# Fitting a nanobody to PTS glucose transporter subunit IIA

How can a binder cover oily side chains while accommodating the charged and polar groups beside them? This site on PTS glucose transporter subunit IIA from Criibacterium bergeronii mixes leucine, isoleucine and phenylalanine, which favor burial, with glutamate, histidine and asparagine, which generally need a partner when they lose contact with water.

Target sequence: MLFDFLKKSNKISVNSPVSGTVKNLSAVKDEAFSKGLLGNGLAVIPSSGEIYCPVDGTLVSVFSTGHAFGIRQENGVELILHIGVDTVRLKGKGFNSKVKQDQSVKKGDLLTICDFQLIRDSGYETDVILVVSNCSEDKMNFLVSENDKVDKTTDILEISE

Starting nanobody: QVQLQESGGGLVQAGGSLRLSCAASGSLDSFSSMGWYRQAPGKQRELVAAIRGYGRTIYANSVKGRFTISRDNAANTVYLQMNSLKPEDTAVYYCNVIEYNAEEGIANYWGQGTQVTVSS

Predicted complex (target, then binder):
């Protein structure tokens, strides 16, 4: 049916990358994220260390320190997943990456395991930040609000084509 | 490292126009954002406009409808067309690049600034 064909092309569902509590992007203590200079999105204050892939796609960037990932979907939408604030300075301490550059990934795949207690004890914010880098905000529909509890199966965002 | 070279500042009467440009050395990745900040005497540096790699333009409310940001990716150059200038626009304007680097995370680069002076 033509109507069903059109429905298939309209939306991309994004899951939470981590169990935790939703935080507005504007409250992140990093101006590049909080002012939307890297895209629109949200953060999650993590309650556990397992970080999961929020969408199907390809890992176009896997940072050698394990704190950040670039994910491209087949339709060209790109996401940045960034774990903590300034955590590149840990030089991989606290991160146990399970994936590599150019790897195909599916929603729910484990990307990295983080020692958030070590990260906090080292003086860094633990916000798990997820932004869509190449999509206008009028195509983004947030399905959660600040302070909502989420996990890897929770839809947090829809992206319209 | 990314080096930034601003040009196009100067003195202009109120109601006039200026076009700022900023050329970036090196290559920028798809997550980069190019833009302009300004700082007036006694005030904090504030975002004026930014243009994200594949996405949206961002403007301060005080410049919407008067300023237009654009980007030439082949030349790694960002432009700020400044129309209907007001004395309140007087500031040093700084080019800014924010990029996402696989080895360094967020990298934040600044130009040396170019003076814009709008006389009444």
């Amino acid at each position: 049916m033509l109507f069903d064909f059109l429905k298939k092309s309209n939306k991309i569902s994004v899951n939470s990358p981590v169990s935790g509590t939703v935080k507005n992007l504007s409250a992140v203590k990093d101006e590049a994220f909080s002012k939307g200079l890297l895209g629109n999105g949200l953060a999650v204050i993590p309650s556990s260390g397992e970080i999961y892939c929020p969408v199907d796609g390809t890992l176009v960037s896997v940072f050698s320190t394990g704190h950040a990932f670039g994910i491209r979907q087949e339709n060209g939408v790109e996401l940045i997943l960034h774990i903590g604030v300034d955590t590149v300075r840990l030089k991989g301490k606290g991160f146990n990456s399970k994936v590599k550059q150019d790897q195909s990934v599916k929603k729910g795949d484990l990307l990295t395991i983080c020692d958030f207690q070590l990260i906090r004890d080292s003086g860094y914010e633990t916000d798990v930040i997820l932004v869509v880098s190449n999509c206008s905000e009028d195509k983004m529909n947030f399905l959660v609000s600040e302070n909502d509890k989420v996990d890897k199966t929770t839809d947090i965002l829809e992206i319209s084509e | 490292q990314v080096q930034l070279q601003e040009s196009g500042g100067g003195l202009v009467q109120a109601g006039g126009s200026l076009r700022l440009s900023c050329a970036a050395s090196g290559s920028l990745d798809s997550f980069s954002s190019m833009g302009w900040y300004r700082q007036a005497p006694g005030k904090q540096r504030e975002l004026v406009a930014a243009i994200r790699g594949y996405g949206r333009t961002i403007y301060a409310n005080s410049v919407k409808g008067r300023f237009t940001i654009s980007r030439d990716n082949a030349a790694n150059t960002v432009y700020l067309q400044m129309n209907s200038l007001k004395p309140e626009d007087t500031a040093v304007y700084y080019c800014n690049v924010i990029e996402y680097n696989a080895e360094e995370g967020i990298a934040n680069y600044w130009g040396q600034g170019t003076q814009v002076t709008v006389s009444s």

Numbering runs sequentially along each chain and follows no antibody scheme. The structures, like every change in binding, come from prediction and not from measurement. Each trial makes substitutions in the working design, the best nanobody so far, and is compared with it. They fall in the three binding loops, CDR1 to CDR3.

## The three loops

Q: In CDR1, F31 rests against target I80 and S133, while G105 in CDR3 grazes target F63. What does F31→N/G105→R do?

A: Predicted binding is essentially unchanged, and the working design stays. N31 trades packing for a hydrogen bond to target E78, perhaps an even exchange, while R105 makes only glancing contact.

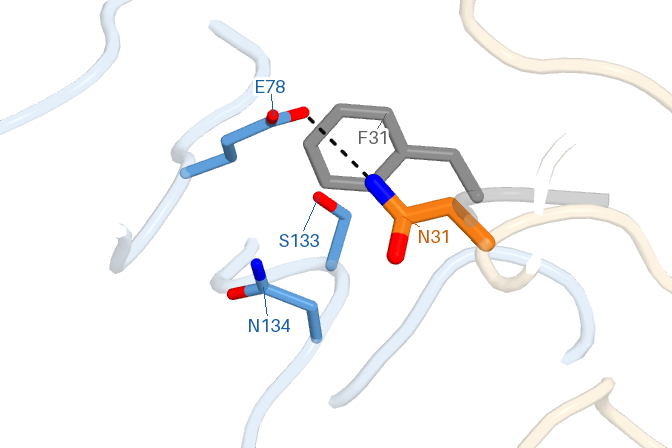
F31→N near target E78, S133 and N134, with the old binder overlaid on the new pose, the old side chain gray, the new orange and target residues blue. Only one of the repeated predictions is pictured each time, with dashes for its possible hydrogen bonds; some don't hold up in repeat predictions, and the text doesn't count them.

Q: Y54 in CDR2 meets target N134, G105 grazes target F63, and I106 in CDR3 nestles against target A32, F33 and L38. How does Y54→F/G105→P/I106→E fare?

A: It is far less likely to bind, by the model, and is discarded. No reliable pose emerges. A charge facing a hydrophobic patch is a plausible cause, though proline could also distort the loop.

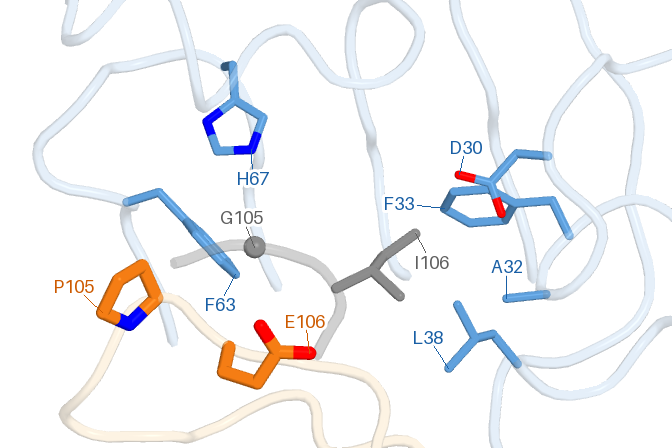
I106→E/G105→P overlaid on the earlier pose, near target A32, F33, L38 and F63.

Q: S33 in CDR1 touches target L37 and hydrogen-bonds to its backbone. Y100 in CDR3 lies among target L38, F63, A68, I80 and H82. What follows from S33→N/Y100→L?

A: The pair is predicted to impair binding and is dropped. N33 loses the hydrogen bond, and L100 reaches only target F63 and I80. Either loss could matter.

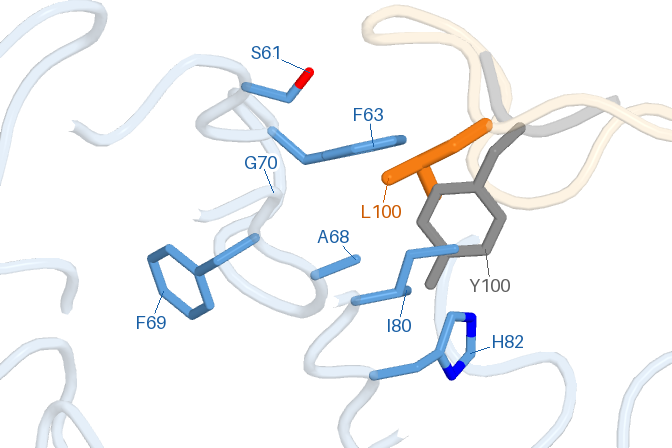
Y100→L beside target F63, A68, I80 and H82.

Q: F31 contacts target I80 and S133, and R56 in CDR2 forms a salt bridge with target E137. What about F31→Y/R56→V?

A: This is predicted to stabilize the complex and becomes the working design. Y31 keeps a ring on target I80 and hydrogen-bonds to target E78, as binder Y54 now also does. V56 gives up the salt bridge and settles against target N134 and C135. Tyrosine seems suited to neighboring oily and acidic groups, but either substitution could supply the gain.

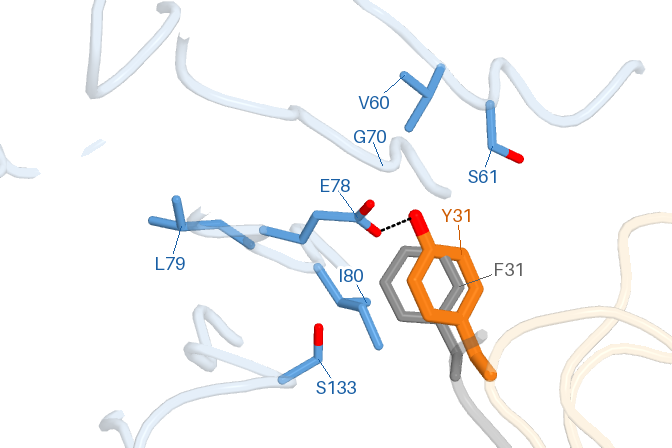
F31→Y beside target E78, I80 and S133.

## CDR3 and its neighbors on the hydrophobic surface

Q: In CDR3, I98 leans on target A32 and L37, and A102 on target F63. What happens with I98→Y/A102→G?

A: The variant is expected to be a much weaker binder and is set aside. Y98 keeps the same partners, while G102 scarcely reaches target F63. Crowding by the ring or a looser loop might be responsible.

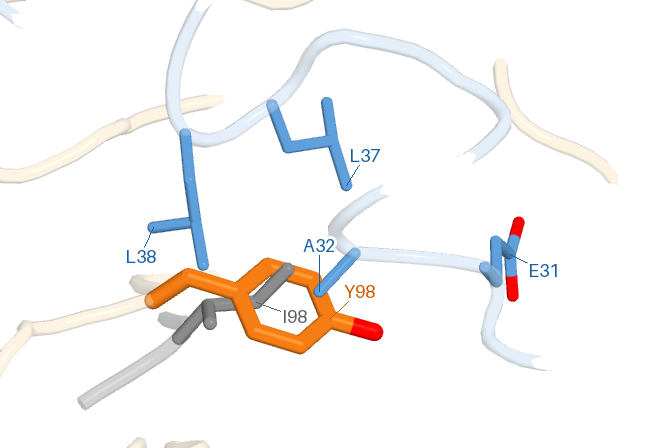
I98→Y near target E31, A32, L37 and L38.

Q: Y100 contacts target L38, F63 and I80 and hydrogen-bonds to target H82. G105 skims target V88. What does Y100→G/G105→Q do?

A: It is predicted to destabilize the complex greatly and is dropped. Both new residues make only faint contact, and the pose shifts. Removing the ring probably leaves the hydrophobic surface poorly covered.

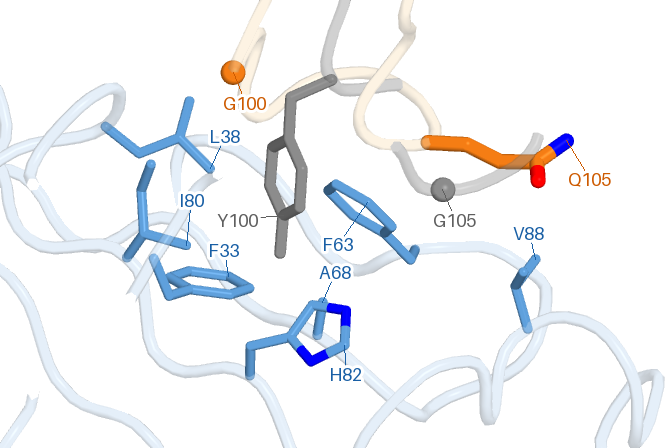
Y100→G/G105→Q with target L38, F63, I80, H82 and V88.

Q: Y31 engages target E78 and I80, while N101 in CDR3 brushes target F63. How does Y31→Q/N101→L compare?

A: It is less likely to bind, by the model, and is not kept. Q31 preserves the hydrogen bond to target E78 but leaves target I80, and L101 adds little. Binder R52 also loses packing, so the cost may be spread across loops.

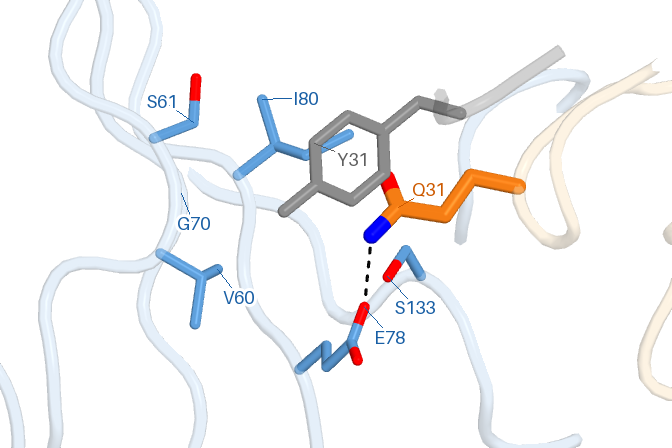
Y31→Q near target E78, I80 and S133.

Q: N101 and G105 lightly touch target F63 and V88, respectively. What comes of N101→R/G105→Y?

A: The pair is predicted to impair binding and is discarded. Y105 now presses on target V88, while R101 stays peripheral. Binder Y54 loses its hydrogen bond to target E78 and V56 its contact with target N134, which may outweigh the new packing.

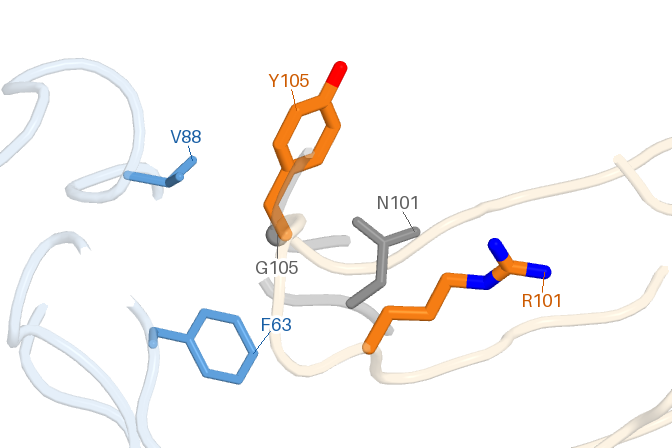
N101→R/G105→Y beside target F63 and V88.

## Around the target's loop backbone

Q: R52 in CDR2 hydrogen-bonds to the backbone of target G36 and S133 and lies along target L37, L38 and G39. Y100 covers target L38, F63, I80 and H82. What about R52→E/Y100→R?

A: Binding is far less likely, by the model, and the pair is dropped. No dependable pose is found. Glutamate cannot donate hydrogen bonds as arginine does, and R100 would bring charge to an oily surface, so both are suspect.

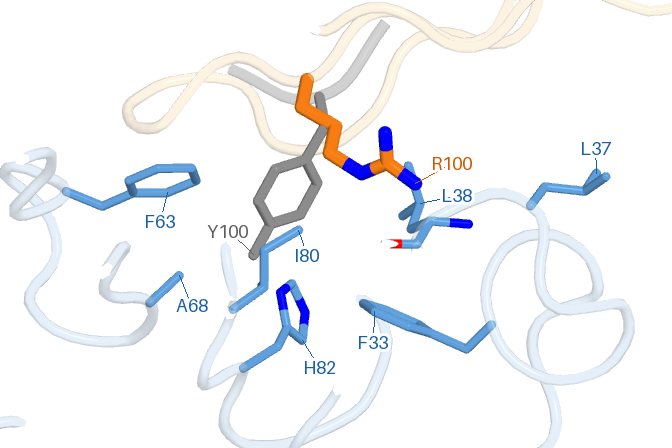
Y100→R overlaid on the earlier pose, near target L38, F63, I80 and H82.

Q: R52 and Y100 have those same partners, and Y31 meets target E78 and I80. How does Y31→R/R52→K/Y100→W fare?

A: A weaker binder is expected, so the working design stands. R31 forms a salt bridge with target E78 and W100 a hydrogen bond with target S61. However, K52 lacks the backbone bonds and W100 loses target H82, suggesting that similar chemistry cannot replace a particular geometry.

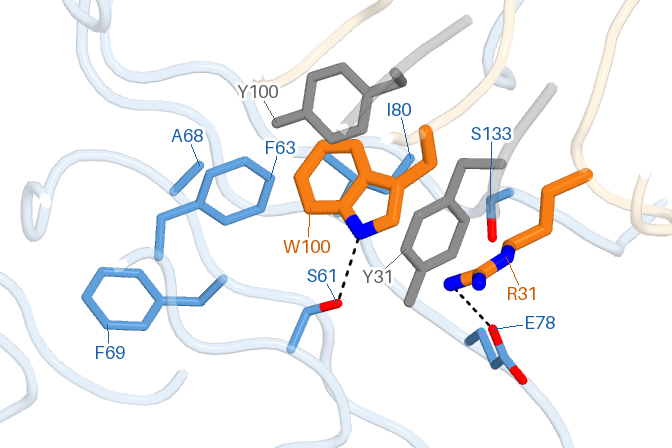
Y100→W/Y31→R with target S61, F63, E78 and I80.

Q: S33 touches target L37 and bonds to its backbone, while V56 sits against target N134 and C135. What does S33→R/V56→L do?

A: It is predicted to impair binding severely and is discarded. There is no trustworthy pose to inspect. Arginine may be too long for serine's place, though leucine could contribute.

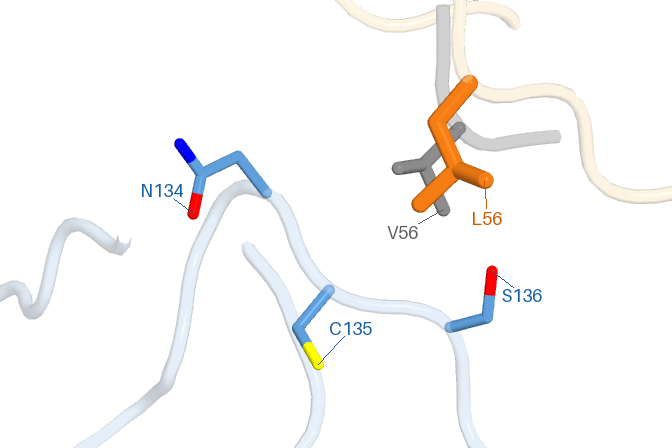
V56→L near target N134, C135 and S136.

## The CDR3 tip and flank

Q: N101 grazes target F63, A102 rests on it, and I106 contacts target A32, F33 and L38. What follows from N101→D/A102→P/I106→V?

A: The trio is predicted to destabilize the complex sharply and is dropped. D101 and P102 hardly reach target F63, and the shorter V106 loses target L38. Reduced packing or a backbone constrained by proline could explain this.

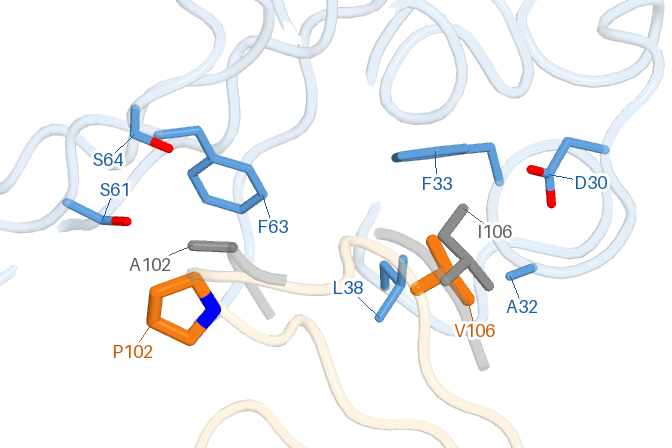
I106→V/A102→P with target A32, F33, L38 and F63.

Q: G105 skims target V88, next to I106 on target A32, F33 and L38. What happens with G105→F/I106→D?

A: A much weaker binder is expected, and neither substitution is kept. F105 lies against target V88, but D106 has no lasting contact. As with glutamate earlier, an acid seems poorly matched to this nonpolar patch.

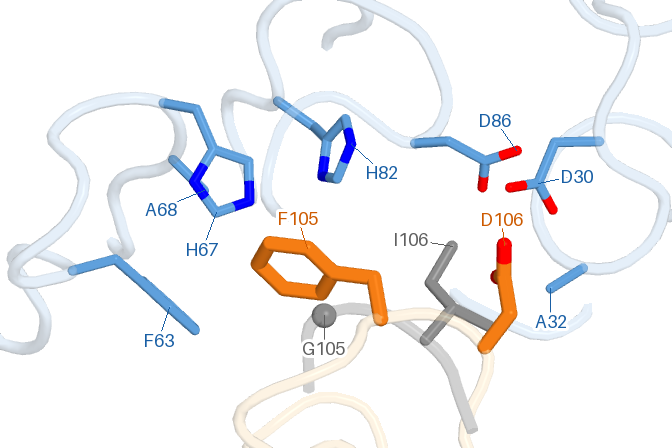
I106→D/G105→F near target D30, A32, F63 and H82.

Q: N101 brushes target F63, and E104 just reaches target V88. How does N101→W/E104→G compare?

A: It is predicted to improve binding and becomes the working design. W101 spreads over target S61, F63, A68, F69 and G70, while binder Y100 and A102 release target F63. G104 makes little contact. The broad ring may help, but so may removing a charge or freeing the backbone.

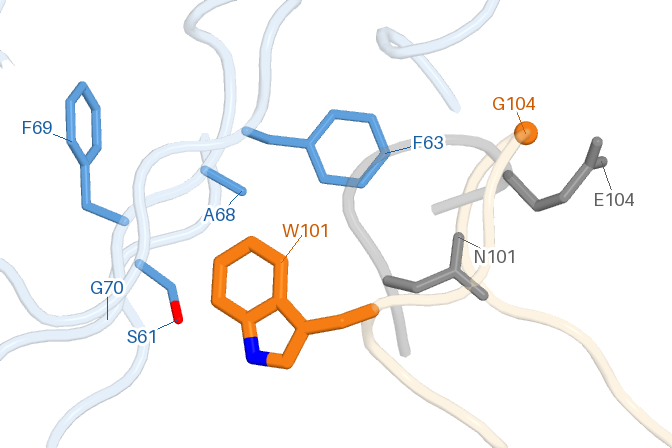
N101→W/E104→G with target S61, F63, A68, F69 and G70.

## CDR2 and the adjoining contacts

Q: S33, I58 in CDR2 and I98 all meet target L37. I58 also touches target G36, and I98 target A32. What does S33→V/I58→S/I98→V do?

A: The variant is far less likely to bind, by the model, and is set aside. Both valines merely graze the target, and S58 loses steady contact. Together they probably leave target L37 less enclosed.

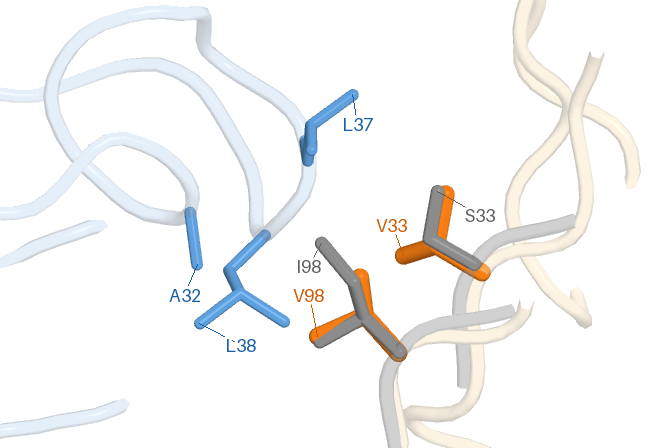
I98→V/S33→V around target A32, L37 and L38.

Q: Y54 hydrogen-bonds to target E78 and touches target S133 and N134. W101 covers the patch around target F63, and G105 grazes target F63 and V88. What about Y54→F/W101→D/G105→A?

A: This is expected to be a stronger binder and is carried forward. F54 lies against target E78, S133 and N134, while D101 and A105 make little contact. Binder Y31, V56 and I98 gain packing. A better overall fit may offset losing the tryptophan and the hydrogen bond, but no single substitution can be credited.

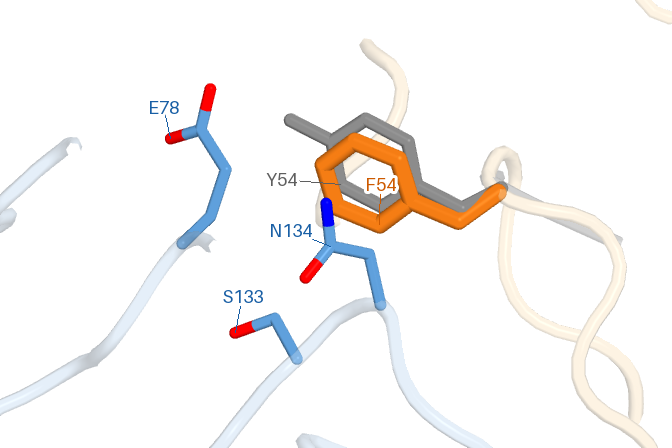
Y54→F beside target E78, S133 and N134.

Q: I98 contacts target A32, L37 and L38, while E103 in CDR3 skirts target F63, T65, H67 and V88. What comes of I98→Y/E103→R?

A: The pair is predicted to destabilize the complex and is dropped. Y98 loses target L38, binder framework residue L47 leaves target L37, and R103 stays peripheral. Again, a ring may fit position 98 less well than isoleucine.

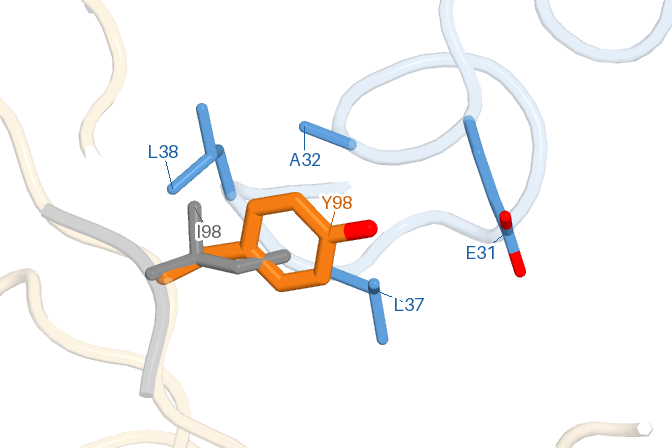
I98→Y beside target E31, A32, L37 and L38.

Q: F54 rests on target E78, S133 and N134, and V56 on target N134 and C135. How does F54→Y/V56→K fare?

A: It is predicted to impair binding and is not kept. K56 forms a salt bridge with target E137, but Y54 retains only target N134, and binder R52 loses its bond to target G36. The ion pair apparently fails to repay these losses.

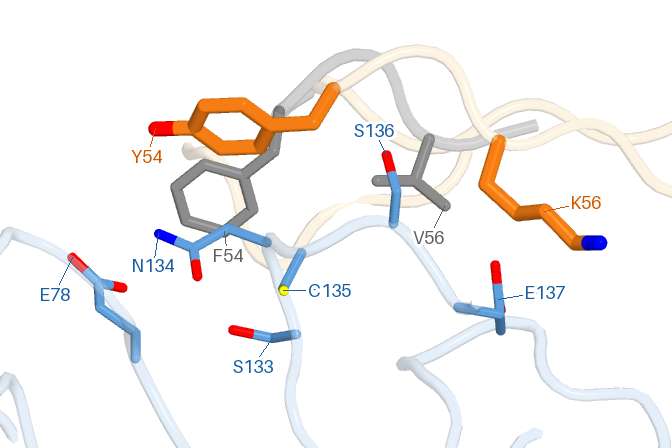
F54→Y/V56→K with target E78, N134, C135 and E137.

## The whole interface

The best design carries F31→Y/Y54→F/R56→V/N101→D/E104→G/G105→A. It is expected to be a much stronger binder than the starting nanobody, and its interface is predicted with confidence.

Final sequence: QVQLQESGGGLVQAGGSLRLSCAASGSLDSYSSMGWYRQAPGKQRELVAAIRGFGVTIYANSVKGRFTISRDNAANTVYLQMNSLKPEDTAVYYCNVIEYDAEGAIANYWGQGTQVTVSS

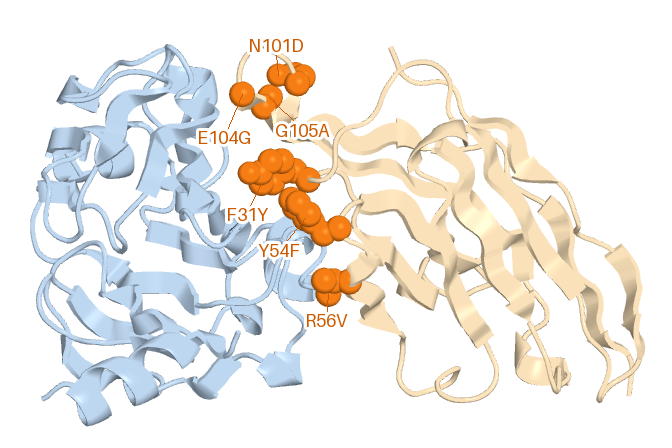
The final complex, with the target pale blue, the binder pale orange and side chains that differ from the start as orange spheres.

The predictions favor close hydrophobic packing with well-placed hydrogen bonds. Binder L47, I58, I98 and a small S33 surround target L37, while I106 covers target A32, F33 and L38. Tyrosine suits binder positions 31 and 100, where both rings meet target I80 and the residues hydrogen-bond to target E78 and H82, respectively. Binder R52 bonds to the backbone of target G36 and S133, nonpolar F54 and V56 lie beside target N134, and the backbone of binder G104 bonds to target H67.

Because the substitutions come in groups, the cautions are inferences. The predictions disfavor acids at binder position 106, tyrosine at 98, larger residues at 33, and replacing R52 or Y100. They also discourage adding a salt bridge or a peripheral contact at the expense of the existing packing and hydrogen bonds.